Interviewer: The target is the probable phosphatase YcdX from Bacillota, with this sequence: MKKLLAGIHMQCYENAGRDQNTTNLIECMKHDKVRFVSHPDDDRTPLDYDRLVQAARDYHVALEVNNSSLIKKEKRVNCYDNYRTMLDLCQQYRVPITVSSDAHDPSGVGNFTLALELLEEIGFDEDLILTNDIDKLKSFIR

The starting minibinder is: MKYKAIVNYKDEDGERREKTWEFDDDGSSGVYVTYHLVRDRDGEPILVMMVIDEDGDIFLFDLDDPDVSYEIIEQ

Designer: All structures and binding effects here are computed predictions, not experimental findings.

Interviewer: Could the binder changes Tyr32→Arg and Asp64→Thr weaken the interaction?

Designer: Unlikely; they are predicted to strengthen it, and this candidate becomes the current lead. On the binder's third strand, Tyr32 hydrogen-bonds to the target's Glu64 and Asn66. Arginine instead forms salt bridges with target Glu64 and Asp102 and a hydrogen bond to Ser38, so its positive charge plausibly suits this acidic spot. Binder loop position 64 makes no lasting contact either way, though neither change is tested alone.

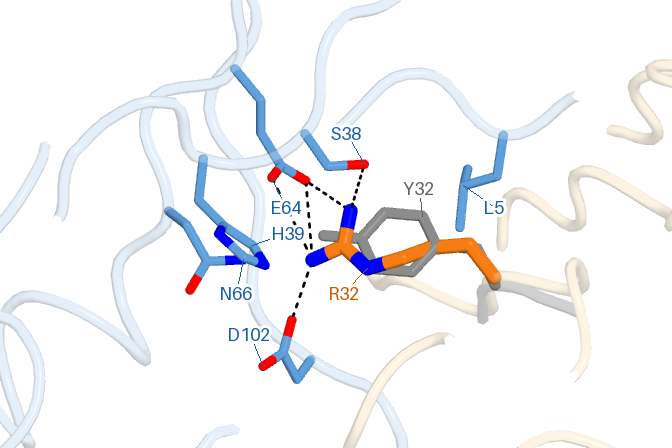
Tyr32→Arg near target Ser38, Glu64 and Asp102, with the old side chain gray, the new one orange and target residues blue. Throughout, dashed lines are the polar contacts of just the one model drawn; only those that persist from model to model count as bonds in the text.

Interviewer: Are His36→Arg and Asp57→Asn a gain or a loss for binding?

Designer: A predicted loss. On the third strand, arginine trades histidine's hydrogen bond to the target's Val99 backbone for one to Thr98 and a salt bridge with Glu64. On the fifth, removing Asp57's charge breaks a salt bridge with target Lys33. The new pairing may not repay the old, especially as the binder's Arg32 already engages that glutamate in the current lead.

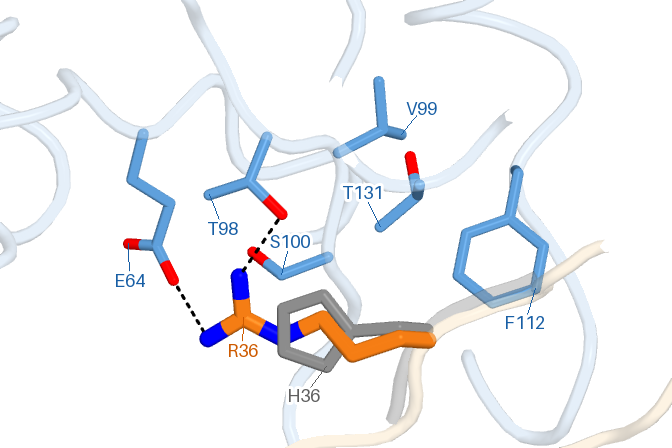
His36→Arg beside target Glu64, Thr98 and Val99.

Interviewer: Is the candidate with Asp26→Gln and Ile52→Tyr a poorer binder than the current lead?

Designer: Yes, poorer in the model. Binder loop residue 26 loses contact with target Gln11. On the fourth strand, tyrosine rests against target Ala6, where isoleucine meets Leu5. The binder's Arg32 also loses its Leu5 contact and its hydrogen bond to target Ser38, so the bulky ring may unsettle this corner.

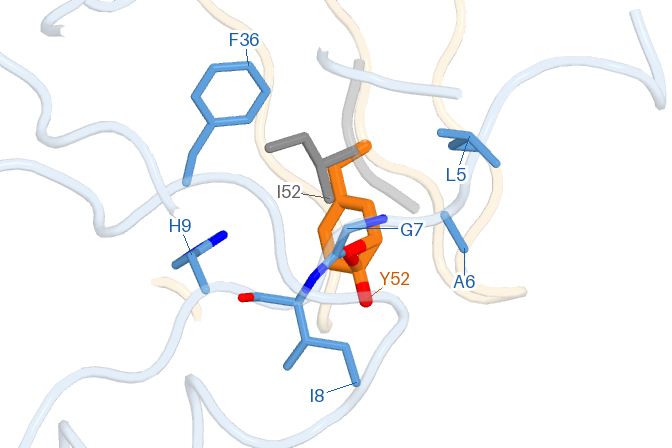
Ile52→Tyr near target Leu5 and Ala6.

Interviewer: Compare Asp25→Thr plus Glu54→Met with the current lead: which binds more tightly?

Designer: The current lead, by a wide predicted margin. Both changes remove negative charges from binder loops, where Asp25 lies against target His104 and Glu54 only grazes Leu4. The model cannot place this candidate reliably, so there are no new contacts to explain the drop.

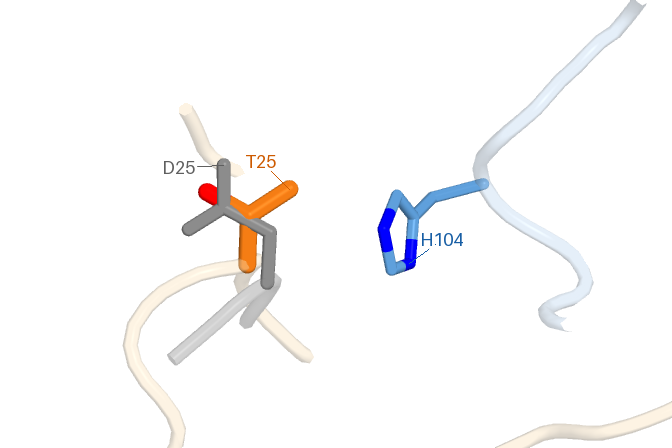
Asp25→Thr with target His104.

Interviewer: Would Thr20→Val, Tyr35→Asn and His36→Leu help or hurt?

Designer: They are expected to help, and all three are carried forward. Binder position 20 stays off the interface. Asn35 keeps the backbone hydrogen bond to target Ser101 but gives up tyrosine's contacts with Asp102 and Val109. Leu36 still sits against target Ser100 and Thr131, without histidine's bond to Val99. Next door, the binder's Leu37 gains backbone bonds to target Val99 and Thr131 and reaches Leu116, while its Val33 loses one to Ala103. The strand seems to settle into a better pairing with the target's strand.

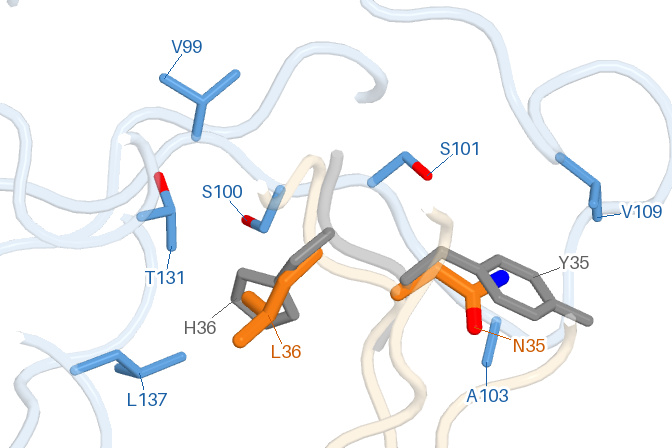
Tyr35→Asn and His36→Leu beside target Val99, Ser100, Ser101 and Thr131.

Interviewer: Could Gly27→Asn and Arg41→Ala weaken the interaction?

Designer: Yes, they likely weaken it. Both are in binder loops. Gly27 makes a backbone hydrogen bond to target His9, whereas asparagine merely brushes Ser38. Alanine cannot replace Arg41's salt bridge with target Asp135. Either loss could account for the result.

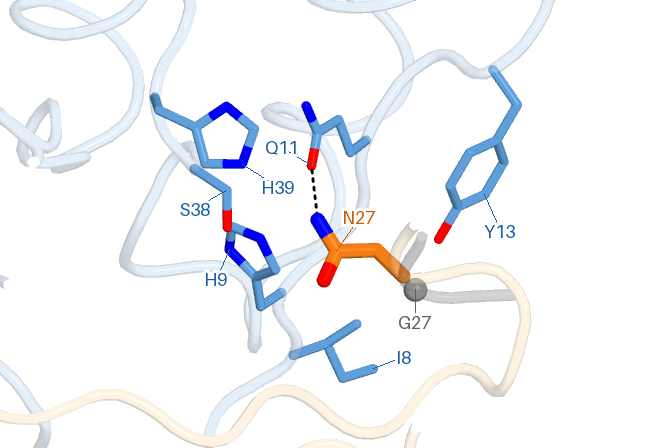
Gly27→Asn near target His9 and Ser38.

Interviewer: Do you see Leu36→His with Pro45→Leu as a gain or a loss?

Designer: A large loss, going by the prediction. Histidine regains its bond to the target's Val99 backbone, and the binder's Leu37 loses its backbone bonds to Val99 and Thr131 and its contact with Leu116. This suggests that a polar side chain at 36 competes with strand pairing. Binder position 45 stays clear of the target, but replacing its proline could affect the fold.

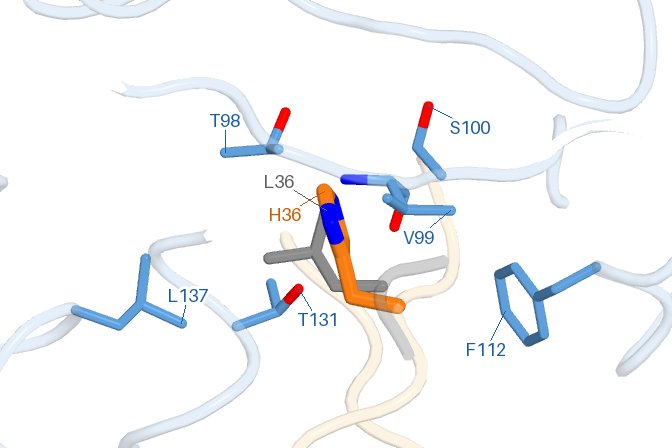
Leu36→His beside target Val99, Ser100 and Thr131.

Interviewer: Do Arg32→Ala, Met50→Leu and Glu54→Gln make a poorer binder?

Designer: Yes, a much poorer one is predicted. Alanine touches target Leu5 but forfeits arginine's links to Ser38, Glu64 and Asp102. On the fourth strand, leucine meets target Phe36 as methionine does. Gln54 loses contact with target Lys2, and the binder's Asp55 and Asp57 both let go of target Lys33. Polar contacts thus disappear in two places, which may outweigh the few gained elsewhere.

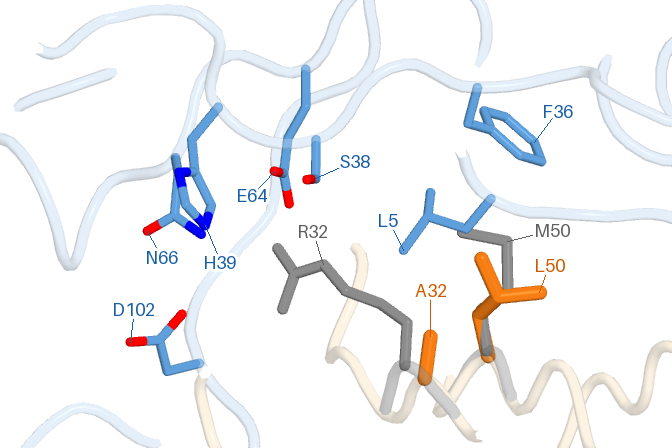
Arg32→Ala and Met50→Leu near target Phe36, Ser38, Glu64 and Asp102.

Interviewer: Which binds more tightly, the current lead or a candidate with Glu54→Arg and Leu60→Gln?

Designer: The model strongly favors the current lead. Leu60, on the binder's fifth strand, nestles against the target's helical Leu137 and Ile141. Glutamine hardly reaches them, and its polar amide is probably a poor match for that greasy surface. Reversing the charge at binder position 54 also ends its contact with target Lys2.

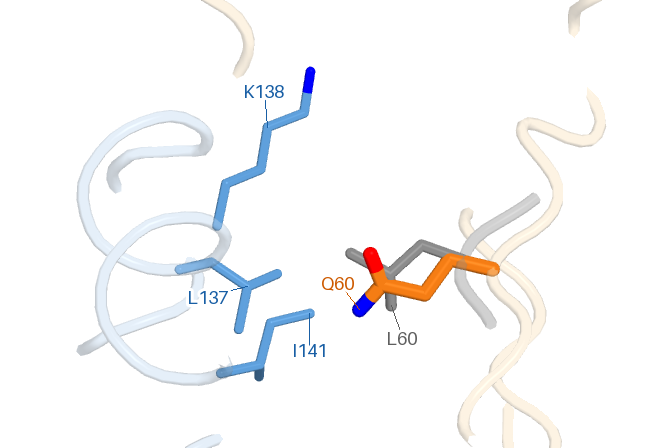
Leu60→Gln beside target Leu137 and Ile141.

Interviewer: Would Arg32→Asp and Arg39→Gly help or hurt?

Designer: They should hurt considerably. Aspartate loses the salt bridges and brings a negative charge toward target Glu64 and Asp102. Gly39, on the third strand, keeps the backbone bonds to target Thr131 and Ile134 but loses contact with Asn132, and glycine may loosen the strand. The binder's links to target Lys33 go too.

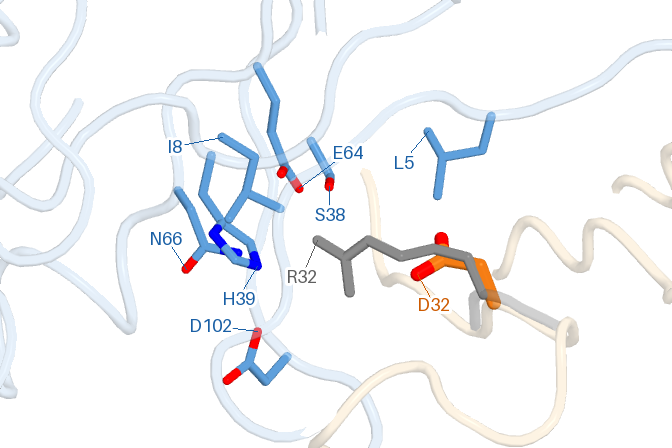
Arg32→Asp near target Leu5, Glu64 and Asp102.

Interviewer: Could Trp21→Tyr and Met50→Arg weaken the interaction?

Designer: Unlikely; the prediction is stronger binding, making this the current lead. Binder position 21 has no persistent target contact. Arg50 lies against target Phe36, as methionine does, and arginine can interact favorably with aromatic rings. The binder's Leu37 gains packing against target Val99, yet its Arg32 loses both salt bridges, so those appear dispensable here. The contacts do not clearly explain the gain.

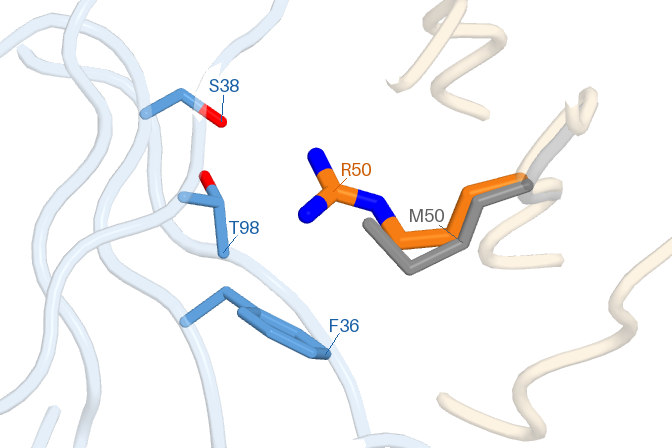
Met50→Arg beside target Phe36.

Interviewer: Are Glu12→Lys, Leu37→Ile and Arg39→Gln a gain or a loss?

Designer: Seemingly a large loss, as modelled. Binder loop position 12 stays away from the target, and Gln39 preserves arginine's contacts. Ile37 still meets target Val99 and Phe112 but loses Leu116 and the backbone bond to Thr131. Branching close to the backbone may disturb the fit there, though the other changes could contribute.

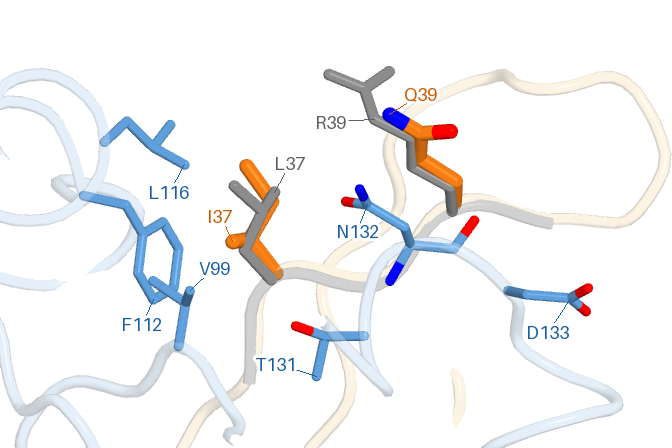
Leu37→Ile and Arg39→Gln near target Val99, Phe112, Leu116 and Thr131.

Interviewer: Is a candidate with Glu12→Arg, Val33→Leu and Leu36→Ala a poorer binder?

Designer: Yes, far poorer by prediction, with no trustworthy bound arrangement. In the current lead, the binder's Glu12 is off the interface, Val33 touches target Ala103, and Leu36 covers target Ser100 and Thr131. Enlarging one strand residue while shrinking another could spoil the fit, but that is conjecture.

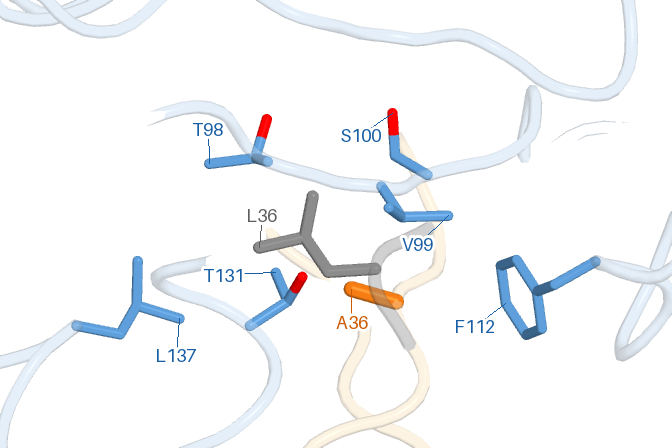
Leu36→Ala beside target Ser100 and Thr131.

Interviewer: Compare Glu12→Tyr plus Asn35→Val with the current lead: which binds more tightly?

Designer: The current lead is expected to, by a long way. Tyr12 stays clear of the target, and Val35 keeps asparagine's backbone bond to target Ser101 and contact with Ala103. The binder's Leu37 loses packing against target Val99, while its Leu47 picks up Gly110. Such small shifts leave the size of the drop unexplained.

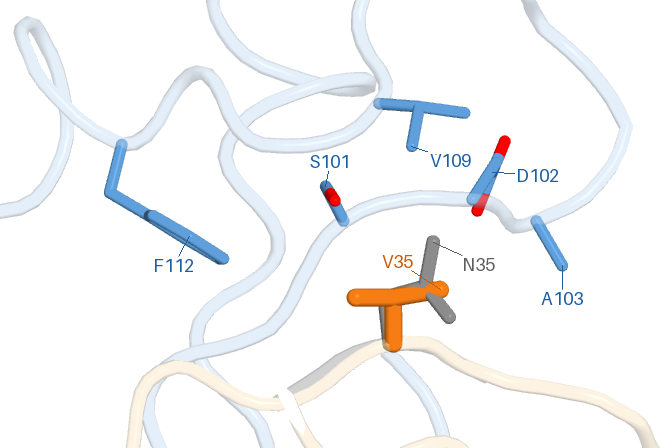
Asn35→Val near target Ser101 and Ala103.

Interviewer: Would Arg32→Gln, Thr34→Gly and Arg50→Ile help or hurt?

Designer: They are predicted to hurt badly. Arg32 now rests on target His9, which glutamine only skims. Gly34 loses threonine's faint contacts with target Glu64 and Ser100, and Ile50 still meets target Phe36. Glycine might destabilize the third strand, and isoleucine lacks arginine's charge and reach, but the effects cannot be separated.

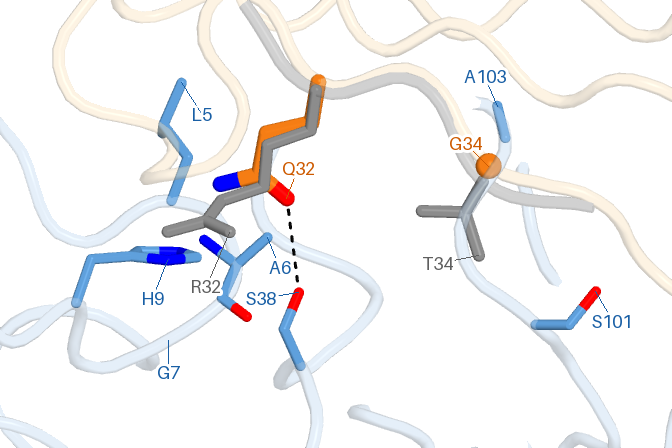
Arg32→Gln and Thr34→Gly near target His9, Ser38, Ser101 and Ala103.

Interviewer: Could Phe23→His and Leu47→Gln weaken the interaction?

Designer: Yes, likely by a lot. Phe23, on the binder's second strand, lies against target His104. Histidine loses that contact, as does the binder's Asp25. On the fourth strand, Gln47 still touches target Phe112 and adds Val109, but a polar group probably suits those hydrophobic neighbors less well than leucine.

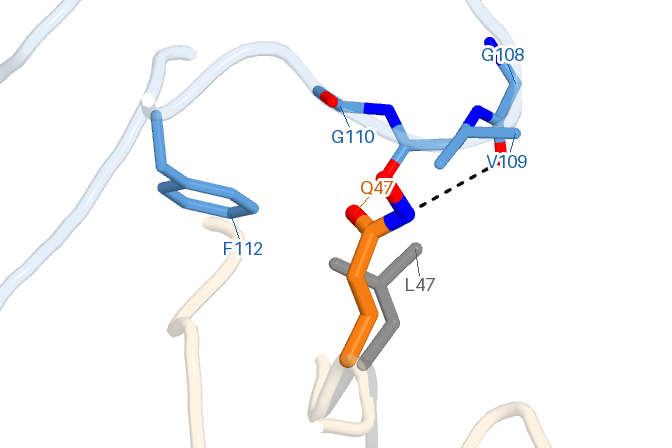
Leu47→Gln beside target Val109 and Phe112.

Interviewer: Is Phe23→Leu with Asn35→Asp a gain or a loss?

Designer: A large computed loss. Again binder positions 23 and 25 both leave target His104, suggesting that the phenyl ring holds this patch together. Asp35 keeps asparagine's contacts but places a negative charge near target Asp102. A new salt bridge from the binder's Arg50 to target Glu64 apparently does not compensate.

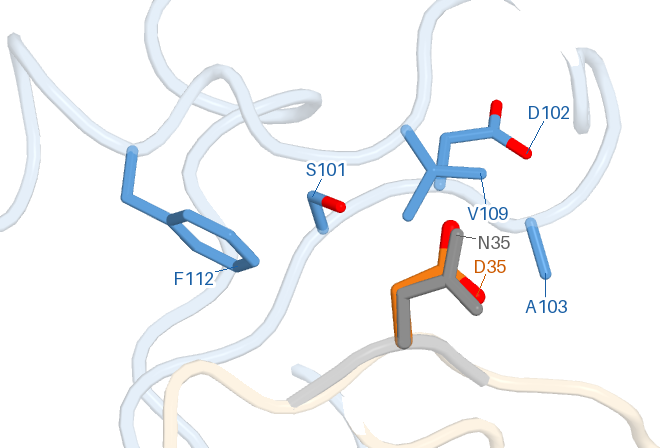
Asn35→Asp near target Ser101, Asp102 and Ala103.

Interviewer: Do Glu12→Asp, Arg39→Asn and Leu47→Ile make a poorer binder?

Designer: Yes, the model rates it poorer. Asp12 has no lasting target contact, and Asn39 keeps arginine's contacts while adding a hydrogen bond to the target's Asn132 backbone. Ile47 shifts from target Phe112 to Gly110, and losing that hydrophobic partner is a plausible cost.

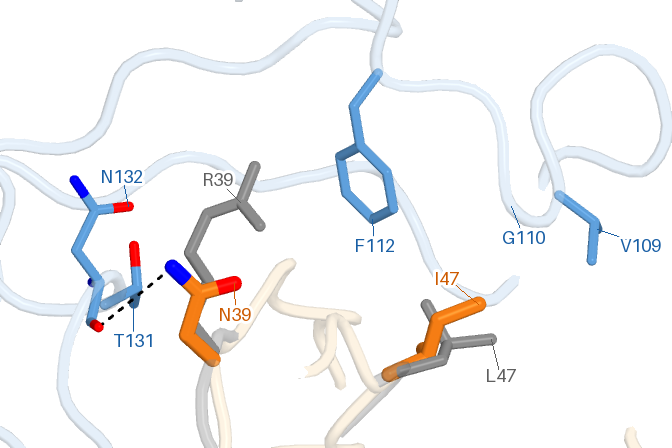
Arg39→Asn and Leu47→Ile near target Gly110, Phe112 and Asn132.

Interviewer: Which binds more tightly, Arg32→Gln plus Leu37→Asn or the current lead?

Designer: Neither; they look equivalent in the prediction, and the current lead stays. Gln32 swaps contact with target His9 for a hydrogen bond to Ser38. Asn37 loses target Leu116 but still touches Val99 and Phe112. Unlike isoleucine, it keeps both backbone bonds, to target Val99 and Thr131, so these may matter more than a hydrophobic side chain here.

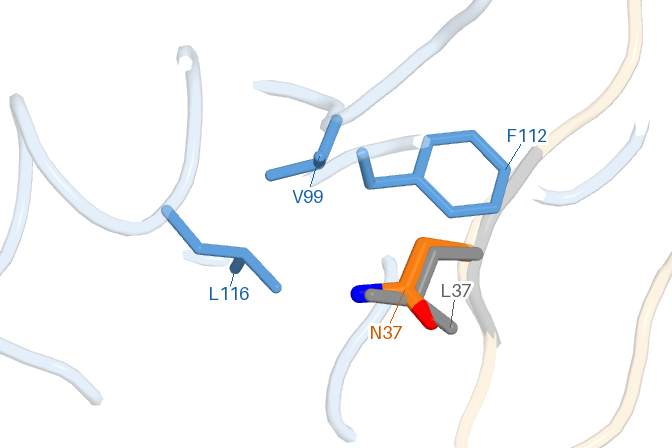
Leu37→Asn beside target Val99, Phe112 and Leu116.

Interviewer: Which design comes out best overall?

Designer: The one carrying Thr20→Val, Trp21→Tyr, Tyr32→Arg, Tyr35→Asn, His36→Leu, Met50→Arg and Asp64→Thr. It is predicted to bind far better than the starting design, with a confidently modelled interface.

Its sequence is: MKYKAIVNYKDEDGERREKVYEFDDDGSSGVRVTNLLVRDRDGEPILVMRVIDEDGDIFLFDLTDPDVSYEIIEQ

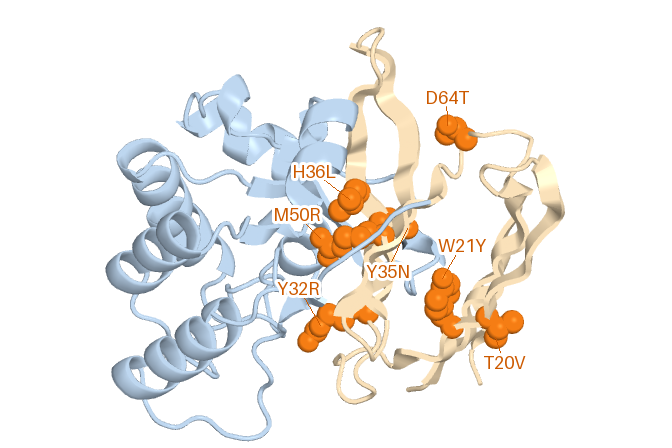
The whole final complex, with the target pale blue, the binder pale orange and side chains that differ from the start as orange spheres.

Interviewer: What does this target want from a binder?

Designer: The predictions favor a strand whose backbone pairs with the target: binder position 35 with target Ser101, 37 with Val99 and Thr131, and 39 with Thr131 and Ile134. Along it, they favor neutral, polar asparagine at 35, leucine at 36, and leucine or possibly asparagine at 37. Position 32 suits a long polar side chain, arginine or in one combination glutamine.

Around that strand, they favor the binder's Phe23 against target His104, Leu47 against Phe112, Arg50 against Phe36, and Leu60 against Leu137 and Ile141. Salt bridges join binder Arg41 to target Asp135 and binder Asp57 to target Lys33.

They argue against acidic residues at binder positions 32 and 35, glycine in the pairing strand, histidine or arginine at 36, isoleucine at 37, and polar replacements at 47 and 60. Every candidate combines changes, so these preferences for single positions remain inferences.